Student: The target is a HEPN domain-containing protein, with this sequence: MKLQDTGGRFMRNKELVNDWIKRAKSNLERAKAGRISQDVLYEDLCFDAQQCVEKSLKSLLVSLDVEFPWKHDIDVLFGLISKSGIKIPDDLKSAVILTRYAVHTRYPGLAEPVSEEDYQEALALAGKVFNWALKILREDKE

The starting minibinder is: NADEEASRLSVDALRLIVEYYIEKIRRLLRGASSEDEKEEVRREHIYPVEYFADHTKPKDEALHRRFLREIDALR

This is the structural model for those sequences.
Amino acid sequence: MKLQDTGGRFMRNKELVNDWIKRAKSNLERAKAGRISQDVLYEDLCFDAQQCVEKSLKSLLVSLDVEFPWKHDIDVLFGLISKSGIKIPDDLKSAVILTRYAVHTRYPGLAEPVSEEDYQEALALAGKVFNWALKILREDKE
Amino acid sequence: NADEEASRLSVDALRLIVEYYIEKIRRLLRGASSEDEKEEVRREHIYPVEYFADHTKPKDEALHRRFLREIDALR
Repeated sequence: MKLQDTGGRFMRNKELVNDWIKRAKSNLERAKAGRISQDVLYEDLCFDAQQCVEKSLKSLLVSLDVEFPWKHDIDVLFGLISKSGIKIPDDLKSAVILTRYAVHTRYPGLAEPVSEEDYQEALALAGKVFNWALKILREDKE
Repeated sequence: NADEEASRLSVDALRLIVEYYIEKIRRLLRGASSEDEKEEVRREHIYPVEYFADHTKPKDEALHRRFLREIDALR
């Protein structure tokens, strides 16, 4: 992923930050909708939760003018944000466990069953990270 | 493939994932009401945690050995 210039074009990159947030919200809302039919797997909802977290953190990195590698996980994204001077609450760091939902199992025997409790936990973590990211983005005004 | 994706995870991410899985399995075993239920928990949950634990080996061999001992204790 390339690569915002550090010049005056960063005032115009607010749209990119907003795009990342919009996409994160979309994932969060899909996860909140739950199993709208019996064919919806909890794994898919938990993947939406993971995607919400990832995109929320990317919005922060864009707002901080920090490059992130095309190969990255939630732990790496948290590390980059922390190096920029933002303290990440300890209860949000556990969101790294959602990474397992992004490791797509092409081999069903590698995935454990995903329960409703797992889904509720993933949804709660995603919501917390999303809201935290919004709070940080709002505090970055003037 | 799955191996390539898991190999990209940092050792810190792997550690948190494996520690989470181990504690979840312990909780499920404590809550099980029969030996049959305990065996089902082991059958369904041990292989995923072994999978992630094995990816720690090239990054931190001591951590990997610790996880193997902890996982063996769940069997």

Tutor: All the structures and binding effects we discuss are computed predictions, not measurements.

Student: What does Ile17→Val do in the binder's second helix?

Tutor: The starting design has no reliable placement on the target, so Ile17 has no contacts to name. The mutant is predicted to bind worse. Valine is one carbon smaller, but with its placement also uncertain, no contact explains the loss.

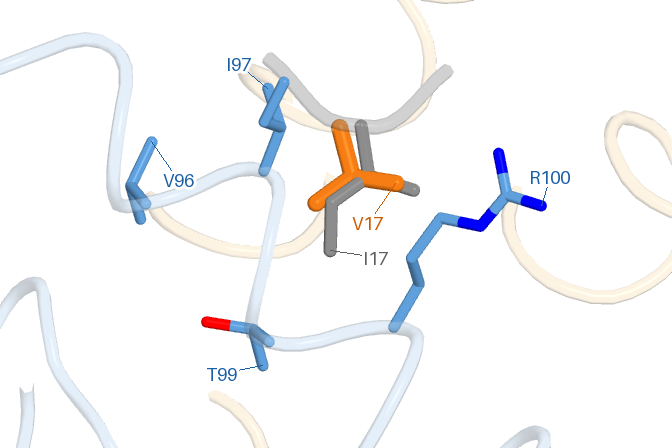
Ile17→Val near target Val96, Ile97 and Arg100, with the old side chain in gray, the new one in orange and target residues in blue. Dashes in these pictures mark polar contacts in a single prediction; a bond that most other predictions lack is treated as absent in the text.

Student: And Leu16→Val, next door?

Tutor: Leu16's partners are equally unknown, and predicted binding is again worse than the start's. Valine branches near the backbone and suits helices less well than leucine, which may contribute.

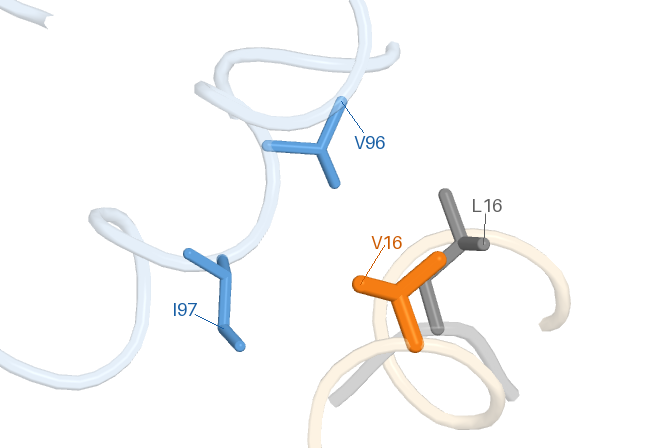
Leu16→Val beside target Val96 and Ile97.

Student: What about Lys24→Leu, further along that helix?

Tutor: Lys24 has no assignable contacts either. This mutant is predicted to bind worse, so the start remains the best design so far. A positive charge is gone, but without a dependable complex the cause stays open.

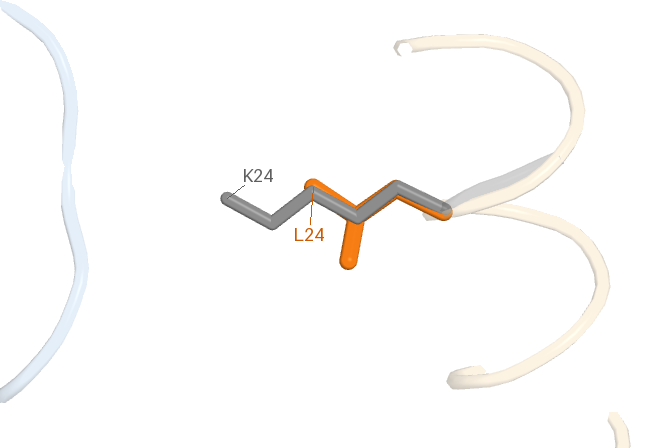
Lys24→Leu, with the old binder laid onto the new pose and no target residue close enough to draw.

Student: What happens with Tyr51→Phe in the third helix?

Tutor: What Tyr51 touches is unclear. The mutant is predicted to bind better and becomes the best design so far. It settles into a defined position, with Phe51 against target Leu110. Only a hydroxyl is removed, so a fully nonpolar ring probably suits that leucine better.

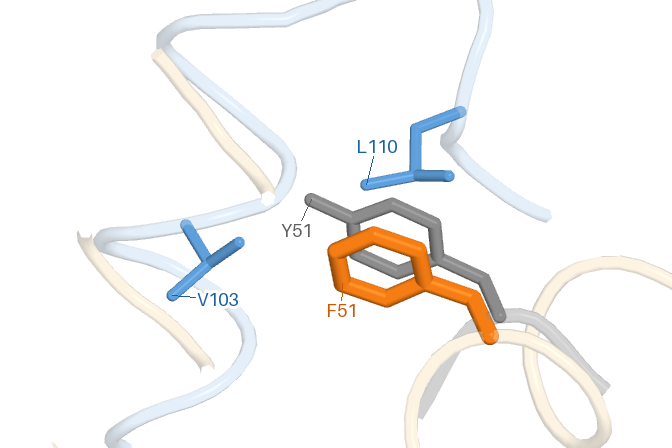
Tyr51→Phe beside target Val103 and Leu110.

Student: Keeping Phe51, what does Glu5→Lys + Tyr47→Phe do?

Tutor: Glu5, in the first helix, forms a salt bridge with target Arg106, while Tyr47, in the third, rests on target Leu110. Predicted binding is far worse, and the binder no longer finds a clear position. Lysine might repel the arginine, though either substitution could be responsible.

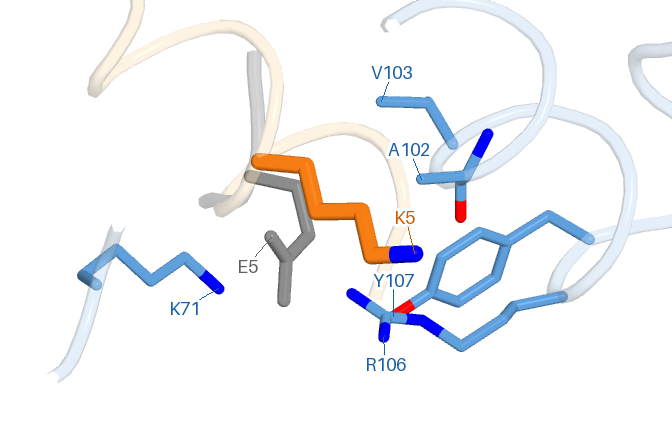
Glu5→Lys laid onto the earlier design's pose, near target Lys71, Arg106 and Tyr107.

Student: How about Phe52→Asp?

Tutor: Phe52, in the third helix, lies against target Arg100 and Val103. The mutant is predicted to bind far worse, with no trustworthy placement. Aspartate could in principle pair with arginine, but the site probably needs a broad nonpolar surface covering the valine and the arginine's carbon chain.

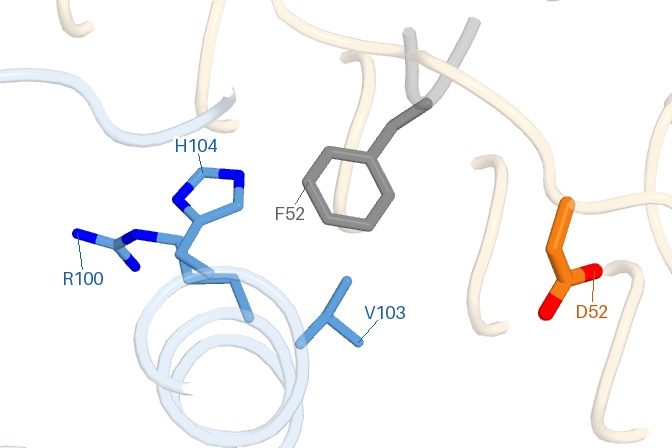
Phe52→Asp laid onto the earlier design's pose, near target Arg100, Val103 and His104.

Student: And Pro48→Gln, one turn earlier?

Tutor: Pro48 sits against target Glu112. Here too the prediction is far worse binding, and the new contacts are uncertain. Proline's compact ring may fit against this target loop in a way that a longer, flexible, polar side chain cannot.

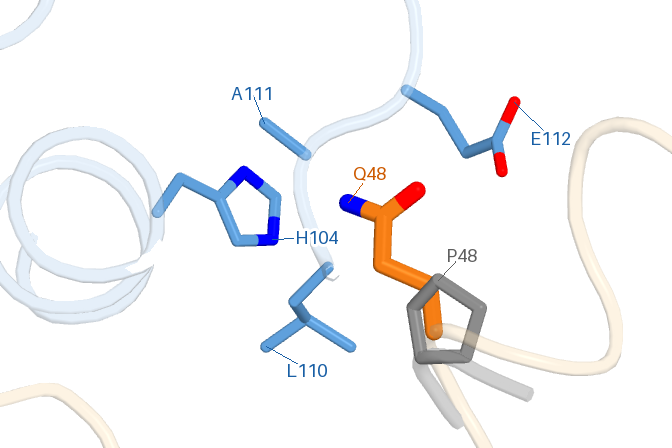
Pro48→Gln near target Leu110, Ala111 and Glu112.

Student: What does Leu9→Lys do?

Tutor: Leu9, in the loop between the binder's first two helices, touches target Asp73 and Thr99. With lysine, the design is predicted to bind far worse and loses its defined position. A nearby acid makes a positive charge look attractive, but leucine's nonpolar packing appears to be worth more.

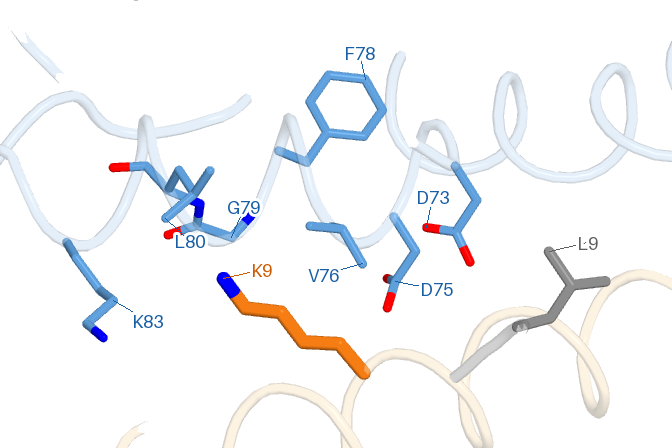
Leu9→Lys laid onto the earlier design's pose, near target Asp73, Asp75 and Val76.

Student: What about Ala13→Val?

Tutor: Ala13, early in the second helix, lies against target Asp75. Far worse binding is predicted, without a settled complex. There may be room for only a small side chain, and valine could also destabilize the helix.

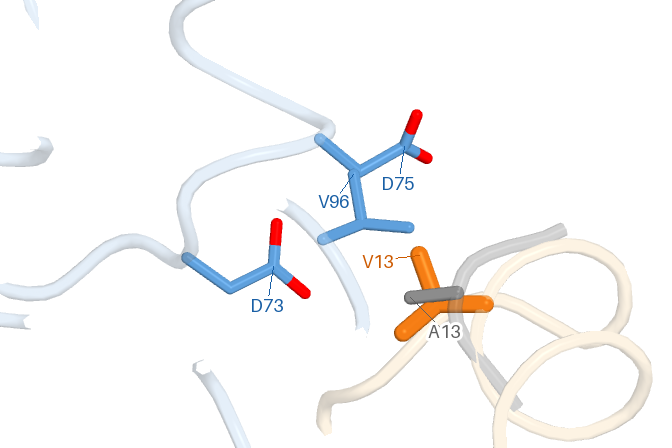
Ala13→Val near target Asp73, Asp75 and Val96.

Student: And Phe51→Asp?

Tutor: Phe51 covers target Leu110. This mutant is predicted to bind far worse and cannot be placed reliably, so the best design so far still carries only Tyr51→Phe. Aspartate likely loses the packing and pays to keep a charge beside a nonpolar surface.

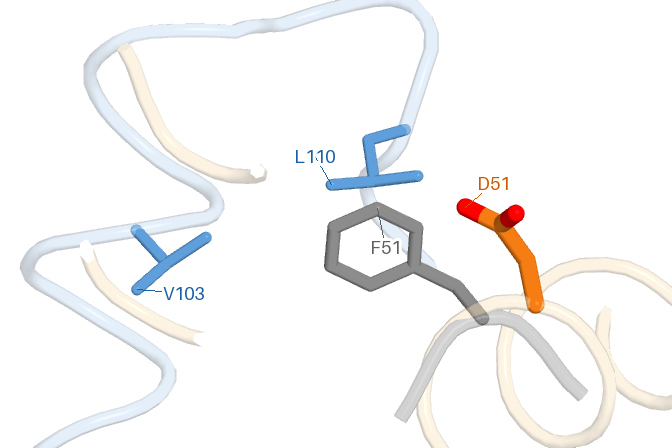
Phe51→Asp laid onto the earlier design's pose, beside target Val103 and Leu110.

Student: What happens with Tyr20→His + Tyr21→Gln in the second helix?

Tutor: Tyr20 touches target Ile97, Arg100 and Glu121, hydrogen bonding to the last. Tyr21 touches target Arg100 and Glu112, also hydrogen bonding to its glutamate. The pair is predicted to bind better, giving a new best design so far.

His20 keeps the Ile97 contact and the Glu121 bond, while Gln21 lies against Arg100 and hydrogen bonds to both it and Glu112. Elsewhere in the binder, Ile17 now reaches Arg100, and Lys24 escapes that arginine's like charge and bonds to the backbone of target Pro113. Binder Arg8 and Leu9 lose their packing against target Lys71 and Thr99, respectively. Smaller polar side chains may let the helix settle around Arg100, but neither substitution can take the credit alone.

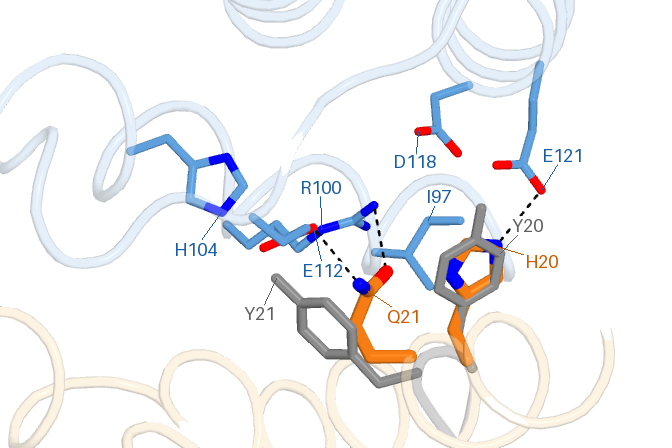
Tyr20→His + Tyr21→Gln among target Ile97, Arg100, Glu112 and Glu121.

Student: With those two carried forward, what does Leu9→Glu + Phe52→Trp do?

Tutor: Leu9 contacts target Asp73, and Phe52 contacts target Arg100 and Val103. The mutant is predicted to bind far worse, and its placement becomes uncertain. Glutamate may repel Asp73, tryptophan may be too bulky, or both.

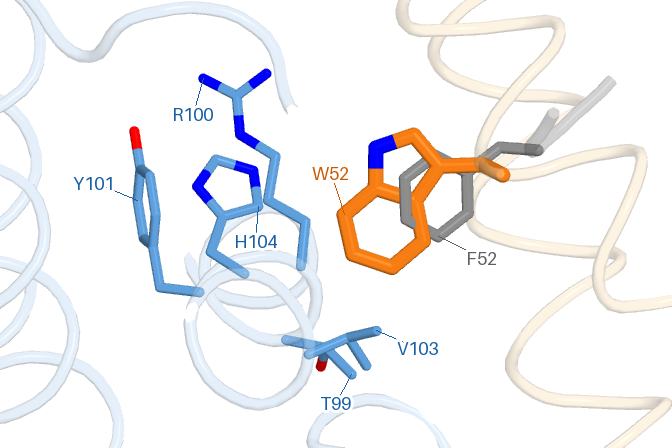
Phe52→Trp near target Arg100, Val103 and His104.

Student: How about Ser10→Arg?

Tutor: Ser10, in the binder's loop, hydrogen bonds to target Asp73 and Asp75, and its backbone also bonds to Asp73. Predicted binding is far worse, with no clear arrangement of the complex. Despite its complementary charge, arginine is probably too long to reproduce serine's close bonds.

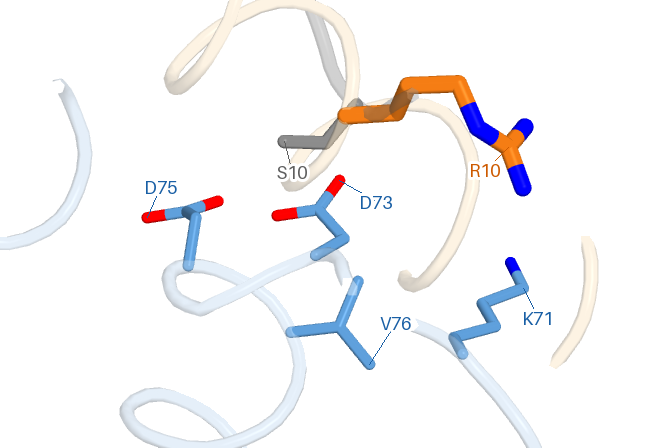
Ser10→Arg laid onto the earlier design's pose, near target Lys71, Asp73 and Asp75.

Student: And Lys24→Tyr + Phe52→Gln?

Tutor: Lys24 forms a salt bridge with target Asp118 and bonds to the backbone of target Pro113, while Phe52 covers target Arg100 and Val103. This mutant is also predicted to bind far worse, leaving no dependable contacts. It removes both a positive charge and a nonpolar ring, and their effects cannot be separated.

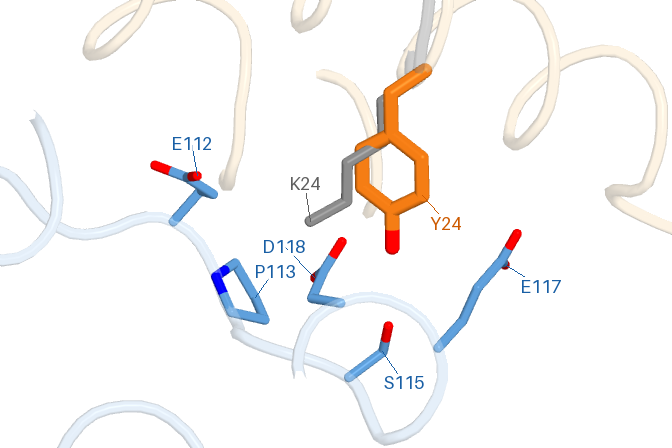
Lys24→Tyr laid onto the earlier design's pose, near target Glu112, Pro113 and Asp118.

Student: What about Glu5→Asp + Ile17→Glu?

Tutor: Glu5 pairs with target Arg106 and touches target Tyr107, and Ile17 rests on target Arg100. The prediction is far worse binding, without a defined position. Aspartate may fall short of Arg106, or glutamate may be costly to bury where isoleucine packs.

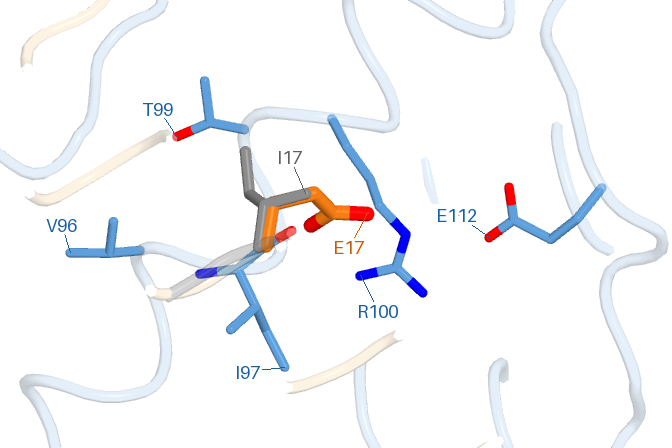
Ile17→Glu laid onto the earlier design's pose, near target Val96, Ile97 and Arg100.

Student: What does Phe51→Leu do?

Tutor: Phe51 still lies against target Leu110. The mutant is predicted to bind worse, and Leu51 makes no lasting contact with the target. Binder Pro48 loses Leu110 too, and Glu5 loses its salt bridge to target Arg106, although Leu9 regains target Thr99 and Lys24 pairs with target Glu112. Being nonpolar seems insufficient here, and the ring's reach probably matters.

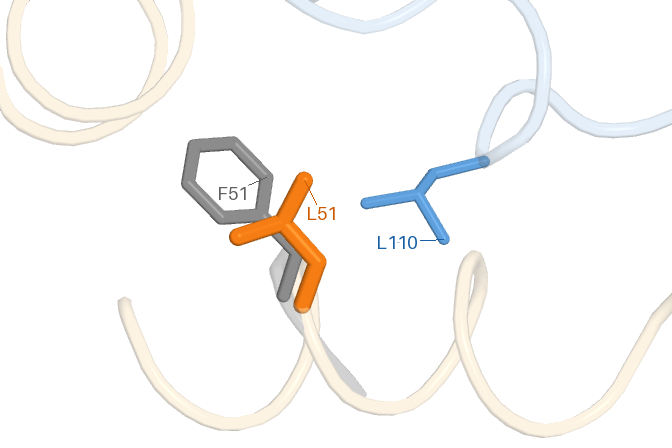
Phe51→Leu beside target Leu110.

Student: How about Arg8→Trp in the first helix?

Tutor: Arg8 only grazes target Lys71 and Asp73. Predicted binding is about the same, so the best design so far keeps arginine. Trp8 leans on Lys71, while binder Gln21 loses its hydrogen bond to target Arg100. These changes may offset each other, or the position may matter little.

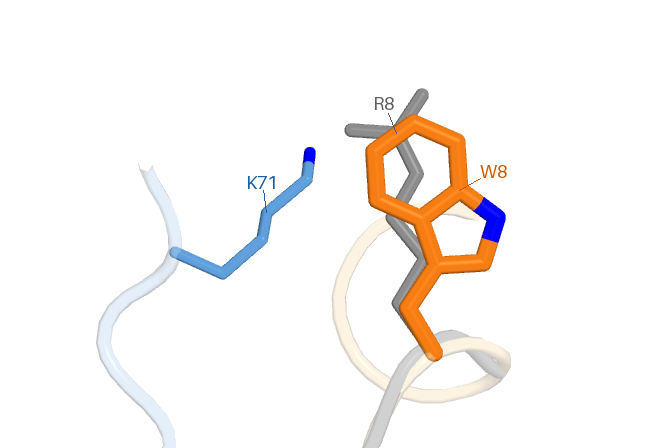
Arg8→Trp beside target Lys71.

Student: And Asn1→Trp + Arg27→Asn?

Tutor: Asn1, at the binder's tip, makes a backbone hydrogen bond to target Tyr107. Arg27, in the second helix, forms a salt bridge with target Glu117. The mutant is predicted to bind worse, and neither new residue stays in contact with the target. Losing either interaction could account for that.

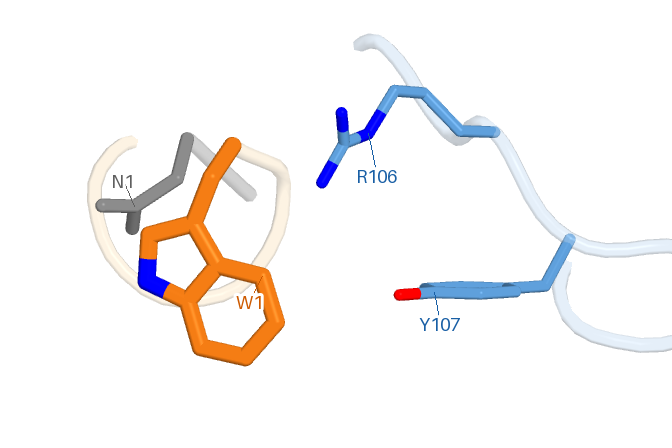
Asn1→Trp near target Arg106 and Tyr107.

Student: What happens with Tyr47→Pro?

Tutor: Tyr47, in the third helix, rests against target Leu110. The mutant is predicted to bind better, and proline is kept. Pro47 just brushes target Gly109 and Leu110. Binder Leu9 regains target Thr99, and Lys24 adds a salt bridge to target Glu112, though it comes near target Arg100 again. Binder His45 loses contact with Glu112. Proline may reshape the helix and adjust how the binder sits, since its own contacts do not explain the gain.

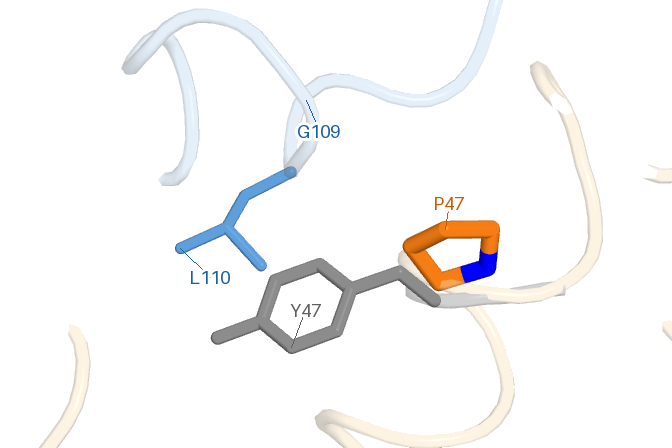
Tyr47→Pro beside target Gly109 and Leu110.

Student: Which design is best overall?

Tutor: The one carrying Tyr20→His + Tyr21→Gln + Tyr47→Pro + Tyr51→Phe. It is predicted to bind far better than the start, with a confidently modelled interface. Its sequence is: NADEEASRLSVDALRLIVEHQIEKIRRLLRGASSEDEKEEVRREHIPPVEFFADHTKPKDEALHRRFLREIDALR

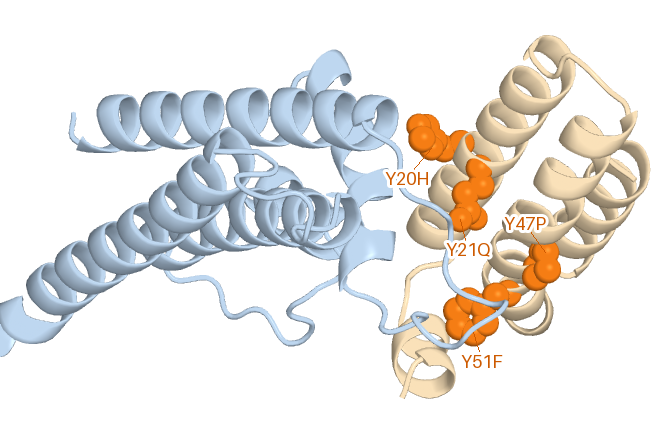
The whole final complex, with the target in pale blue, the binder in pale orange and side chains that differ from the start as orange spheres.

Student: So what does this target want from a binder?

Tutor: The predictions favor nonpolar rings in the binder's third helix: Phe51 against target Thr105 and Leu110, Phe52 against target Arg100 and Val103, and compact Pro48 against target Leu110 and Glu112. Phenylalanine is favored over tyrosine, leucine and aspartate at position 51, and proline over tyrosine at 47.

In the second helix, they favor nonpolar Leu16 on target Val96 and Ile17 on target Ile97 and Arg100, followed by polar partners for the target's acids. His20 bonds to Glu121 and Gln21 to Glu112, though these two are supported only as a pair, and Lys24 bridges Glu112 and Asp118. Near target Asp73 and Asp75, fit seems to matter more than opposite charge, with Leu9 providing packing, Ser10 supplying short hydrogen bonds and Ala13 staying small.

The predictions argue against long positive side chains at binder positions 9 and 10, valine at 13, 16 or 17, leucine at 24, glutamine at 48, and aspartate in place of either phenylalanine at 51 and 52.